Mutating a minibinder against a RelE/StbE family toxin

The target is an mRNA interferase toxin of the RelE/StbE family, part of a type II toxin-antitoxin system from the Parcubacteria group. The sequence used here may be a single domain of the protein.

Target sequence: MIAVHFKPTFVRQFKKLPSDLQDEVIEKIHEFKHSKNHKKLKVHKLRGALKNYYSFSIDYKNRIVFQYENNREVVFVYIGDHNIYR

The binder is a helical miniprotein of 91 residues.

Starting design: SKKLMKKMRIAAEQIRSLKKEIDEAIKKKGPTPMTKAIAKEAAKTMKEANKAIKEMKKMNDESDEDDLKKVLKKLRSNLRKLFTLLDKLLQ

Co-folded model of the target and the binder:
Amino acid sequence: MIAVHFKPTFVRQFKKLPSDLQDEVIEKIHEFKHSKNHKKLKVHKLRGALKNYYSFSIDYKNRIVFQYENNREVVFVYIGDHNIYR
Amino acid sequence: SKKLMKKMRIAAEQIRSLKKEIDEAIKKKGPTPMTKAIAKEAAKTMKEANKAIKEMKKMNDESDEDDLKKVLKKLRSNLRKLFTLLDKLLQ
Repeated sequence: MIAVHFKPTFVRQFKKLPSDLQDEVIEKIHEFKHSKNHKKLKVHKLRGALKNYYSFSIDYKNRIVFQYENNREVVFVYIGDHNIYR
Repeated sequence: SKKLMKKMRIAAEQIRSLKKEIDEAIKKKGPTPMTKAIAKEAAKTMKEANKAIKEMKKMNDESDEDDLKKVLKKLRSNLRKLFTLLDKLLQ
């Protein structure tokens, strides 16, 4: 099971989400901690300026962006609209 | 309801995980008036969360759905409080 840590920017962004979305994010974080769910969550490596980052889907428009600290620990750095890929 | 029981267990696990993050952040910052106040609020939040977790443990998939929803709401409320405390620590 993968350990998840949070950057300050992620926590601030999470707090600004509507409560229903916050509840969904909590469930998706739980799913993410089990690597068997990574394909369903569309976990993938980002390209270009974000090439050292990964993302996975919350819903059709919201993503979490993260980095691996090692193969069993990650740090969540951003949550929001897919526009983060500009 | 199997779905409601699953959601409650997820919320309870995340409460424990987030409390651990808060404790680590307090330890890293050391004792200050701010970290002491947050530690006191975290302890109060955990008292209420543990009460809801005890209620959850007496329930099952066949429990009344309105009762399940009430306990889930308590767990989610306490989880949001813990996120607010973590936000204050990380600023």

The site on the target spans a strand carrying His5 and Phe6 and the helical stretches that follow it. It offers nonpolar side chains, such as Pro8, Val11, Phe14 and Ile26, alongside charged and polar ones, such as Lys15, Asp23, Glu27, His30 and Lys33. The starting design meets this surface with its first and third helices.

Nothing here is measured in a lab: both the structures and the effect of each mutation come from computer prediction. Every trial is made from the best design so far and compared with it, and mutations always refer to the binder.

Trial 1. T84M, in the third helix, gives a large predicted loss. The binder's Thr84 only grazes the target's Lys15, and the longer methionine finds no lasting contact at all. Nearby, the binder's Phe83 loses its packing against the target's Ile26. The extra bulk may disturb how the helix sits, so that a position with little contact of its own still affects its neighbors. Thr84 stays.

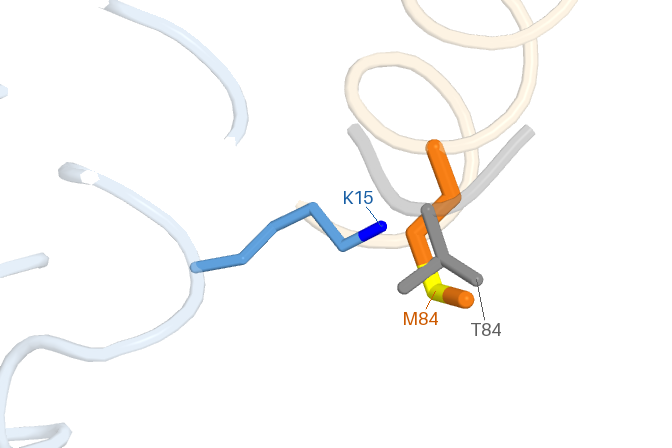
T84M beside the target's Lys15, with the old side chain in gray, the new one in orange and target residues in blue. The close-ups each come from a single predicted structure, whose polar contacts are dashed; the description keeps to bonds found in a majority of the models.

Trial 2. With L90A, near the end of the third helix, predicted binding is much weaker. The binder's Leu90 rests against the target's Pro8. Alanine still reaches that proline, but has only a methyl group to cover it, and the binder's Phe83 again comes away from the target's Ile26. A likely reading is that the larger nonpolar side chain helps seat the helix. Leucine is kept.

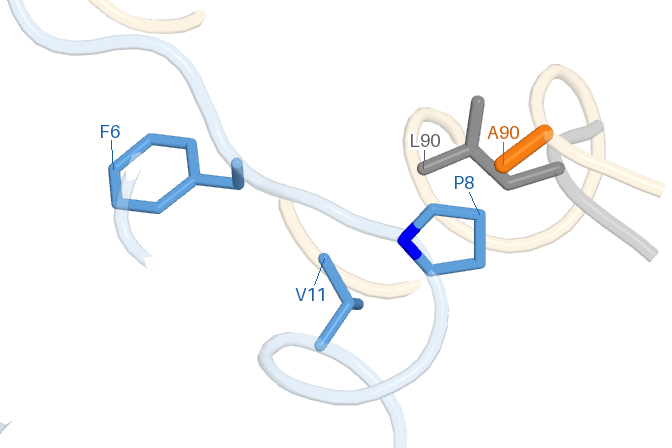
L90A with the target's Phe6, Pro8 and Val11.

Trial 3. L86V, also in the third helix, brings a large predicted loss. The binder's Leu86 lies against the target's Val11, whereas the mutant cannot be placed on the target with confidence, so its contacts are unknown. Valine is shorter than leucine and branches next to the backbone, which suits a helix less well. Either difference could matter here, and the mutation is dropped.

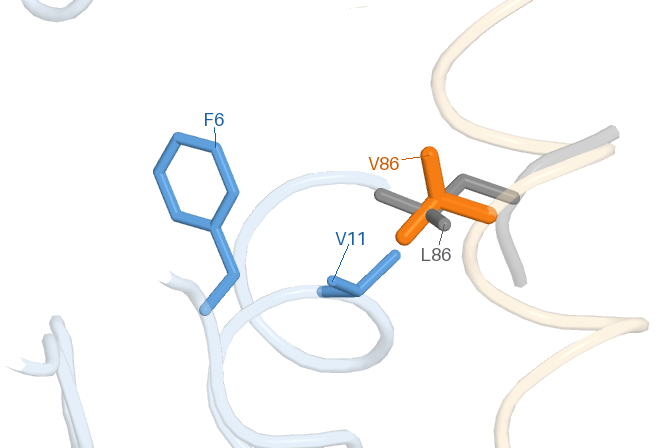
L86V with the target's Phe6 and Val11.

Trial 4. A25Q, in the first helix, makes predicted binding stronger. Neither alanine nor glutamine holds a contact with the target from this position. The visible change is elsewhere, as the binder's Leu86 now also leans on the target's Phe6. A small adjustment of the helical bundle could be responsible, but the contacts do not show how. The design with Gln25 becomes the best so far.

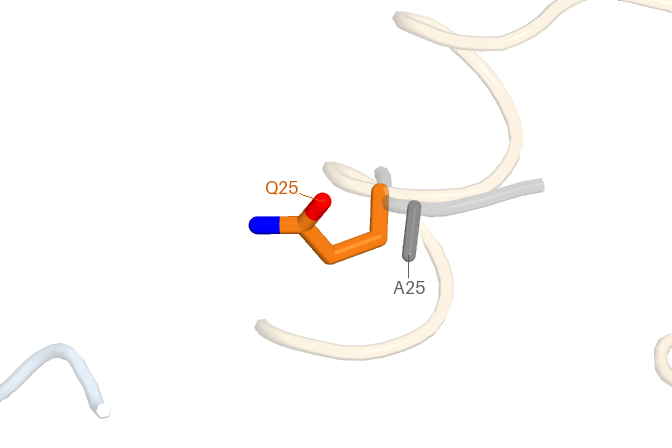
A25Q, with no target residue near enough to be drawn.

Trial 5. R76K, in the third helix, leaves predicted binding far weaker. The binder's Arg76 lies against the target's Asp23 and forms salt bridges with both Asp23 and Glu27. Lysine keeps the contacts with Asp23 but loses Glu27. The binder's Gln14 gains a hydrogen bond to the backbone of the target's Ile26, while Phe83 of the binder loses its packing on that residue. Charge alone seems insufficient: arginine's broad guanidinium group can span neighboring acids more readily than lysine's compact amino group. Arg76 remains.

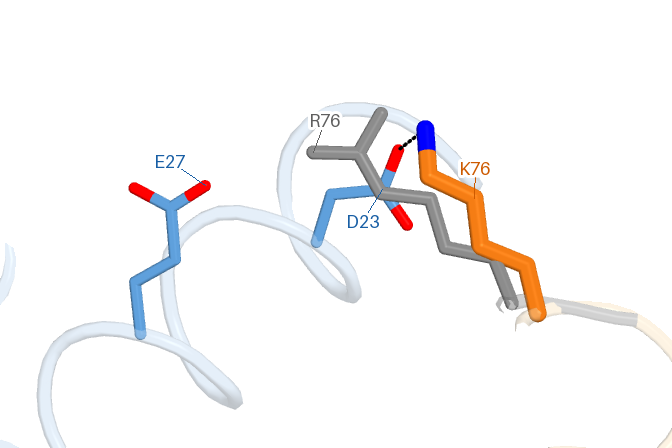
R76K with the target's Asp23 and Glu27.

Trial 6. F83H produces a large predicted loss. From the third helix, the binder's Phe83 sits among the target's Phe6, Phe14 and Ile26. With histidine there, no reliable binding arrangement emerges. Histidine is also a ring, but it is smaller and polar, and its nitrogens would probably find few hydrogen-bond partners in so greasy a patch. Phenylalanine is retained.

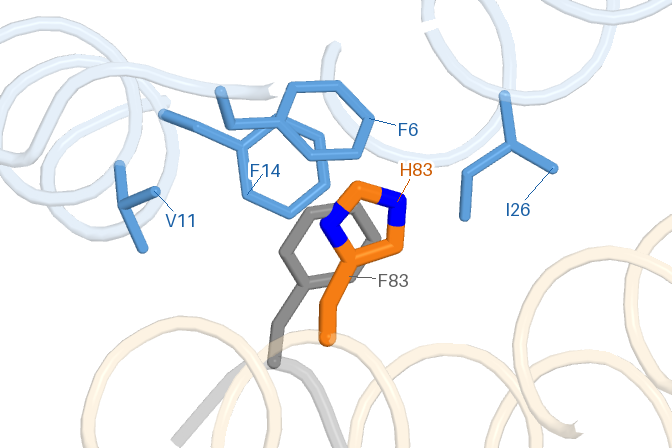
F83H with the target's Phe6, Val11, Phe14 and Ile26.

Trial 7. With I10H/E13T, both in the first helix, predicted binding is much weaker. Before the change, the binder's Ile10 lies against the target's Glu27 and His30, and its Glu13 just brushes His30. The double mutant has no dependable placement on the target. Replacing a nonpolar packing residue with a polar ring could hurt, as could putting threonine, a poorer helix former, in place of glutamate. The trial cannot separate them, and neither is kept.

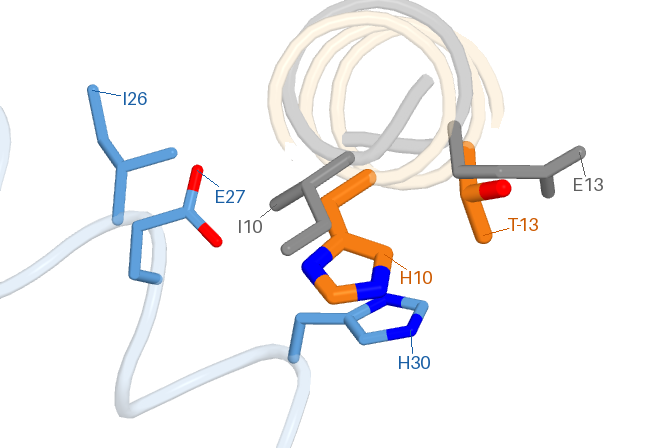
I10H/E13T with the target's Ile26, Glu27 and His30.

Trial 8. Q14I, in the first helix, leaves predicted binding about the same. Isoleucine lies against the target's Ile26 and His30, just as glutamine does. The binder's Glu13 gains packing on His30, while its Ser17 loses a hydrogen bond to the target's Lys33. These changes may offset each other. With no clear advantage for the nonpolar side chain, the best design so far keeps Gln14.

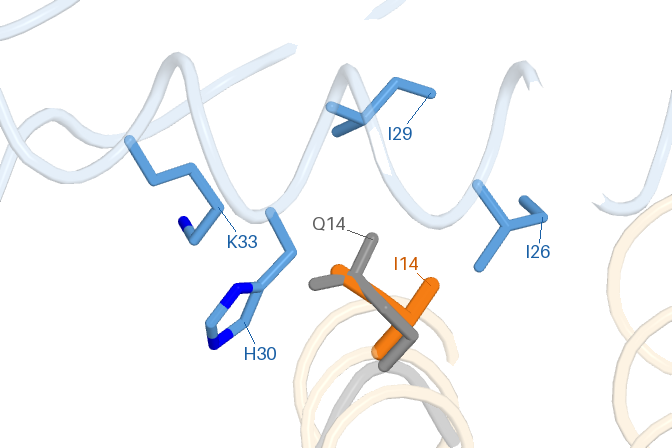
Q14I with the target's Ile26, Ile29, His30 and Lys33.

Trial 9. R80A/L86F, both in the third helix, results in a large predicted loss. The binder's Arg80 forms a salt bridge with the target's Asp23, and its Leu86 nestles against the target's Phe6 and Val11. The mutant's position on the target is too uncertain to read contacts from. Alanine cannot make the salt bridge, and phenylalanine may be too bulky for leucine's place, but the blame cannot be divided. Both mutations are discarded.

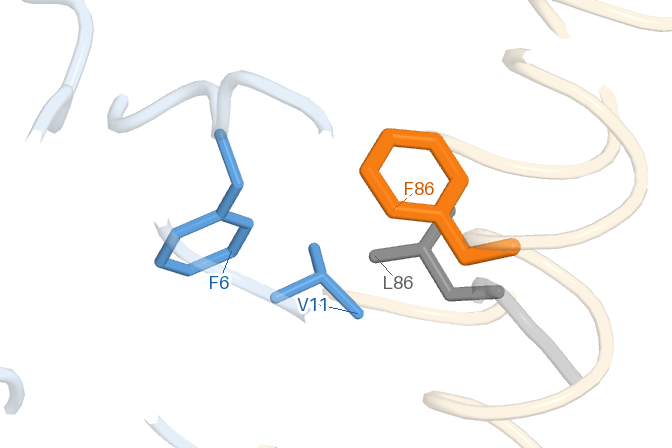
L86F with the target's Phe6 and Val11.

Trial 10. A42S/D87M makes predicted binding stronger. Position 42, in the second helix, has no lasting target contact as either alanine or serine. In the third helix, the binder's Asp87 touches the target's Val11 and Lys15 and forms a salt bridge with the lysine. Methionine gives up that bridge and settles among the target's Phe6, Phe10, Val11 and Phe14, and the binder shifts on the target. Its Glu21 gains a salt bridge with the target's Lys33, and its Arg80 gains packing on the target's Ser19 and Gln22. In exchange, the binder's Lys7 loses its salt bridge to the target's Glu27, and its Ile10 leaves Glu27 and His30. Burying a flexible nonpolar chain among aromatic rings is a plausible source of the gain, although D87M is not tested alone. Both mutations are carried forward.

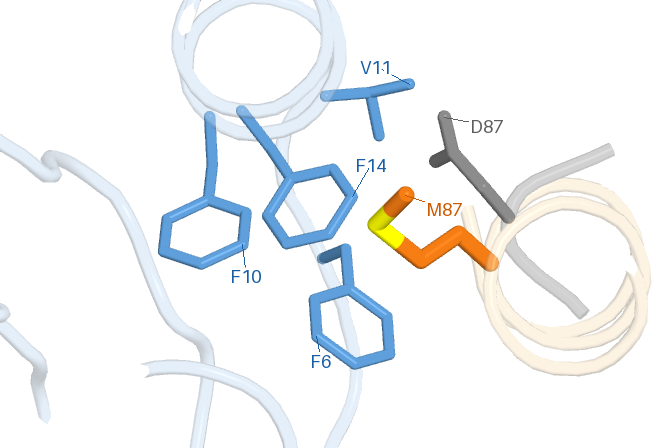
D87M with the target's Phe6, Phe10, Val11 and Phe14, with the old binder laid onto the new pose.

Trial 11. Q14I, now made in the design carrying Ser42 and Met87, gives a predicted gain. In the shifted arrangement, the binder's Gln14 only skims the target's Ile26, Glu27 and His30, whereas isoleucine packs against Glu27 and His30. Polar contacts form around it: the binder's Glu13 hydrogen bonds to the target's His30, Ser17 to the target's His34, and Arg76 makes a salt bridge with the target's Glu27. Isoleucine may steady the first helix by resting on the histidine ring and the carbon chain of the glutamate. The same mutation is neutral in trial 8, so its value appears to depend on how the binder sits. Ile14 joins the best design so far.

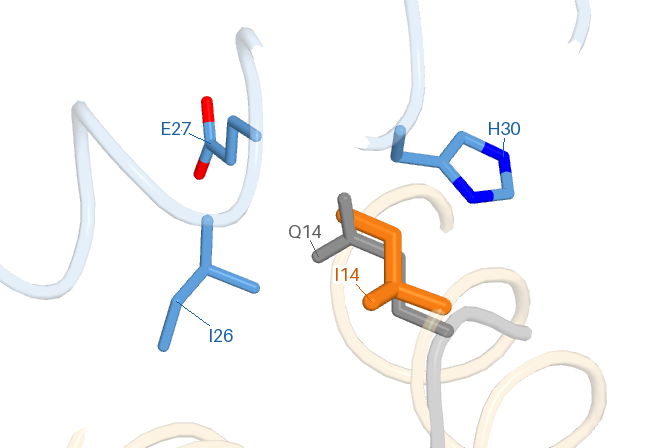
Q14I with the target's Ile26, Glu27 and His30.

Trial 12. With R80T, predicted binding is far weaker. The binder's Arg80 stretches along the target's Ser19, Gln22, Asp23 and Ile26 and forms a salt bridge with Asp23. Threonine manages only a faint touch on Gln22, and the hydrogen bond from the binder's Ser17 to the target's His34 disappears too. Arginine seems to serve twice here, with a long chain for packing and a charged tip for the acid. Threonine supplies neither, and Arg80 stays.

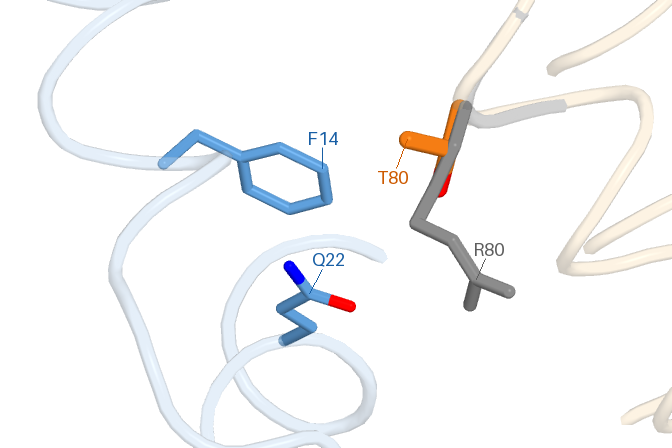
R80T with the target's Phe14 and Gln22, with the old binder laid onto the new pose.

Trial 13. L79V, in the third helix, makes no real difference to predicted binding. Leucine and valine both lie against the target's Ile26, although in the mutant the binder's Arg80 no longer packs against the target's Asp23. A smaller nonpolar side chain appears adequate here, in contrast to the same swap at position 86. Leu79 is left in place.

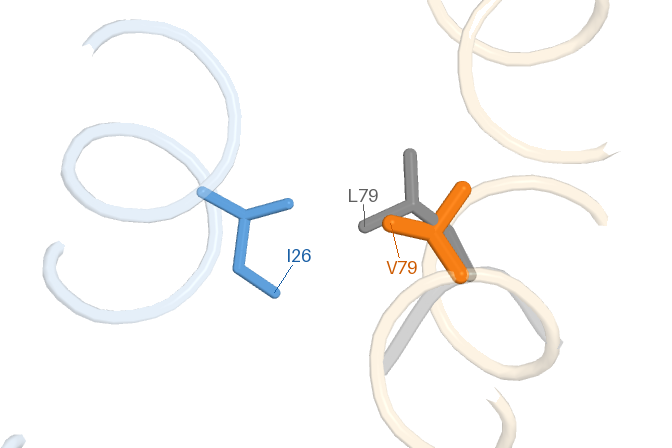
L79V with the target's Ile26.

Trial 14. S17Y/R76E gives a predicted loss. In the first helix, the binder's Ser17 hydrogen bonds to the target's His34; tyrosine trades that bond for packing on the target's Met1 and His30. At position 76, glutamate still touches the target's Asp23, but it loses arginine's salt bridge to Glu27 and puts a negative charge next to the aspartate. The binder's Glu13 also loses its hydrogen bond to His30. Repulsion is a reasonable suspect, though tyrosine's share is unknown. Neither mutation is carried forward.

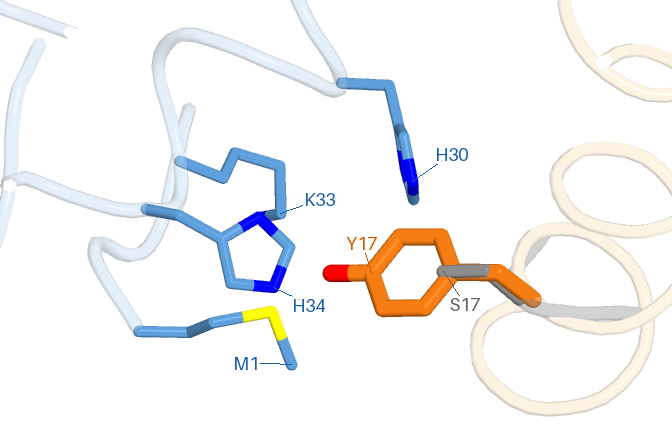
S17Y with the target's Met1, His30, Lys33 and His34.

Trial 15. With L79F, predicted binding is essentially unchanged. Phenylalanine keeps leucine's contact with the target's Ile26 and extends to Asp23 and Glu27, while the binder's Glu13 gains packing on the target's His30. The wider contact brings no evident benefit, perhaps because the added neighbors are acids that offer a nonpolar ring little. Together with trial 13, this suggests a position that tolerates nonpolar side chains of different sizes. Leucine stays.

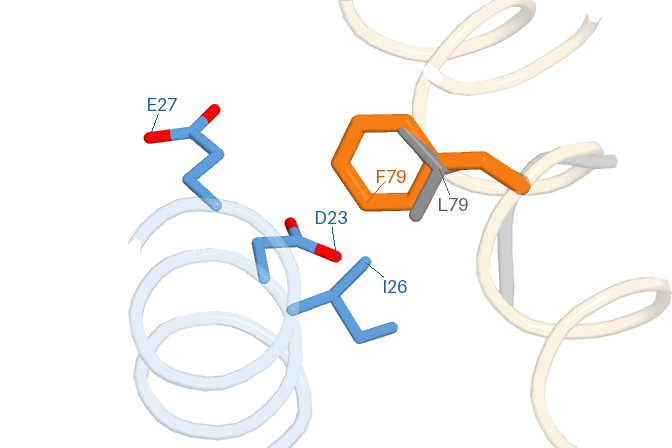
L79F with the target's Asp23, Ile26 and Glu27.

Trial 16. I14L/M87I makes predicted binding weaker. At position 14, leucine touches the target's Glu27 and His30, as isoleucine does. At position 87, isoleucine keeps the target's Phe6 and Val11 but misses Phe10 and Phe14, which methionine reaches. The binder also loses the hydrogen bonds from Glu13 and Ser17 to the target's His30 and His34, and the packing of Leu90 on the target's His5. The shorter, branched side chain at 87 may fill the aromatic patch less well, but the change at 14 could also unsettle the first helix. Both are rejected.

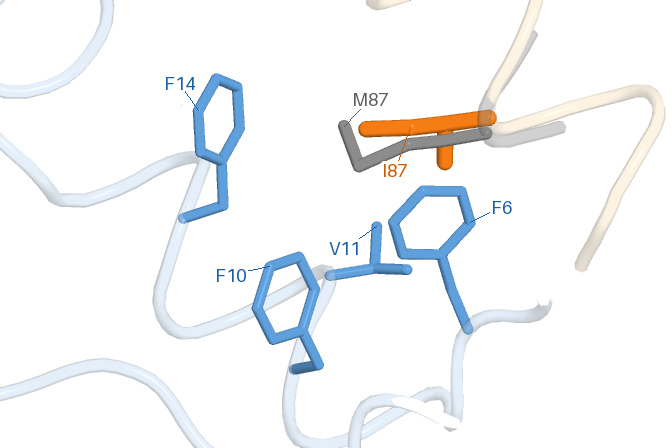
M87I with the target's Phe6, Phe10, Val11 and Phe14.

Trial 17. R80L/Q91L brings a large predicted loss. Leucine at position 80 touches the target's Phe14 but gives up arginine's contacts with Ser19, Gln22, Asp23 and Ile26, including the salt bridge. At the binder's tail, Gln91 rests on the target's Pro8 and Val11, and leucine keeps only Pro8. Given trial 12, removing Arg80 could well account for the loss, though the effect of Q91L is not isolated. Neither mutation is kept.

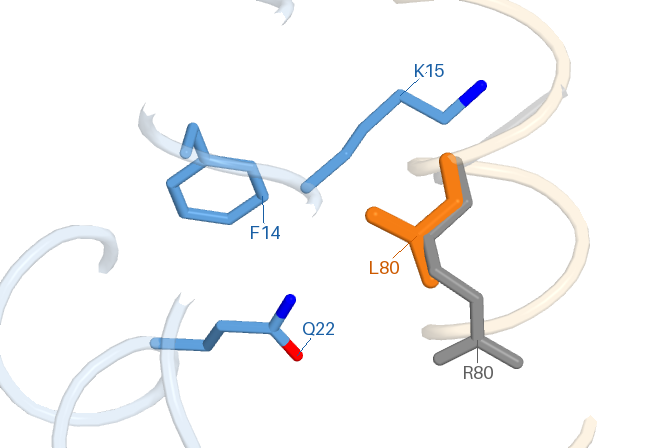
R80L with the target's Phe14, Lys15 and Gln22, with the old binder laid onto the new pose.

The best design overall is the one from trial 11, which carries Q14I/A25Q/A42S/D87M. Its predicted binding is far stronger than that of the starting design, and its interface is modelled with confidence.

Final design: SKKLMKKMRIAAEIIRSLKKEIDEQIKKKGPTPMTKAIAKESAKTMKEANKAIKEMKKMNDESDEDDLKKVLKKLRSNLRKLFTLLMKLLQ

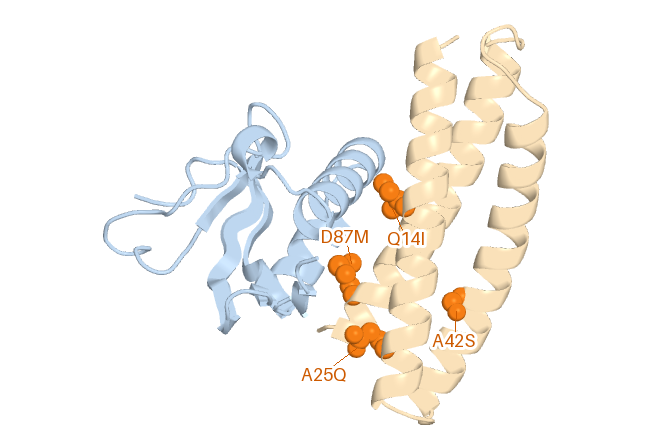
The whole final complex, with the target in pale blue, the binder in pale orange and the side chains that differ from the start as orange spheres.

For this target, the predictions favor a nonpolar core supplied by the binder's third helix. Phe83 sits against the target's Phe6, Phe14, Ile26 and Ile29, and a long, flexible methionine at 87 reaches the target's Phe6, Phe10, Val11 and Phe14. Leucine at 90 packs on the target's His5 and Phe6 and makes a backbone hydrogen bond with Phe6. Position 79, against the target's Ile26, accepts valine, leucine or phenylalanine.

Beside this core, the predictions favor arginine at binder positions 76 and 80, facing the target's Glu27 and Asp23. On the first helix, they favor isoleucine at 14 once the binder has shifted. Around it, Ile10 rests on the target's Glu27, while Glu13, Ser17 and Glu21 pair with the target's His30, His34 and Lys33, though none of these neighbors is mutated alone.

The predictions argue against a polar ring at 83, methionine at 84, and smaller side chains at 86 and 90, all tested before the shift. They also disfavor replacing either arginine, even with lysine at 76, and an acid facing the target's Asp23 is probably best avoided.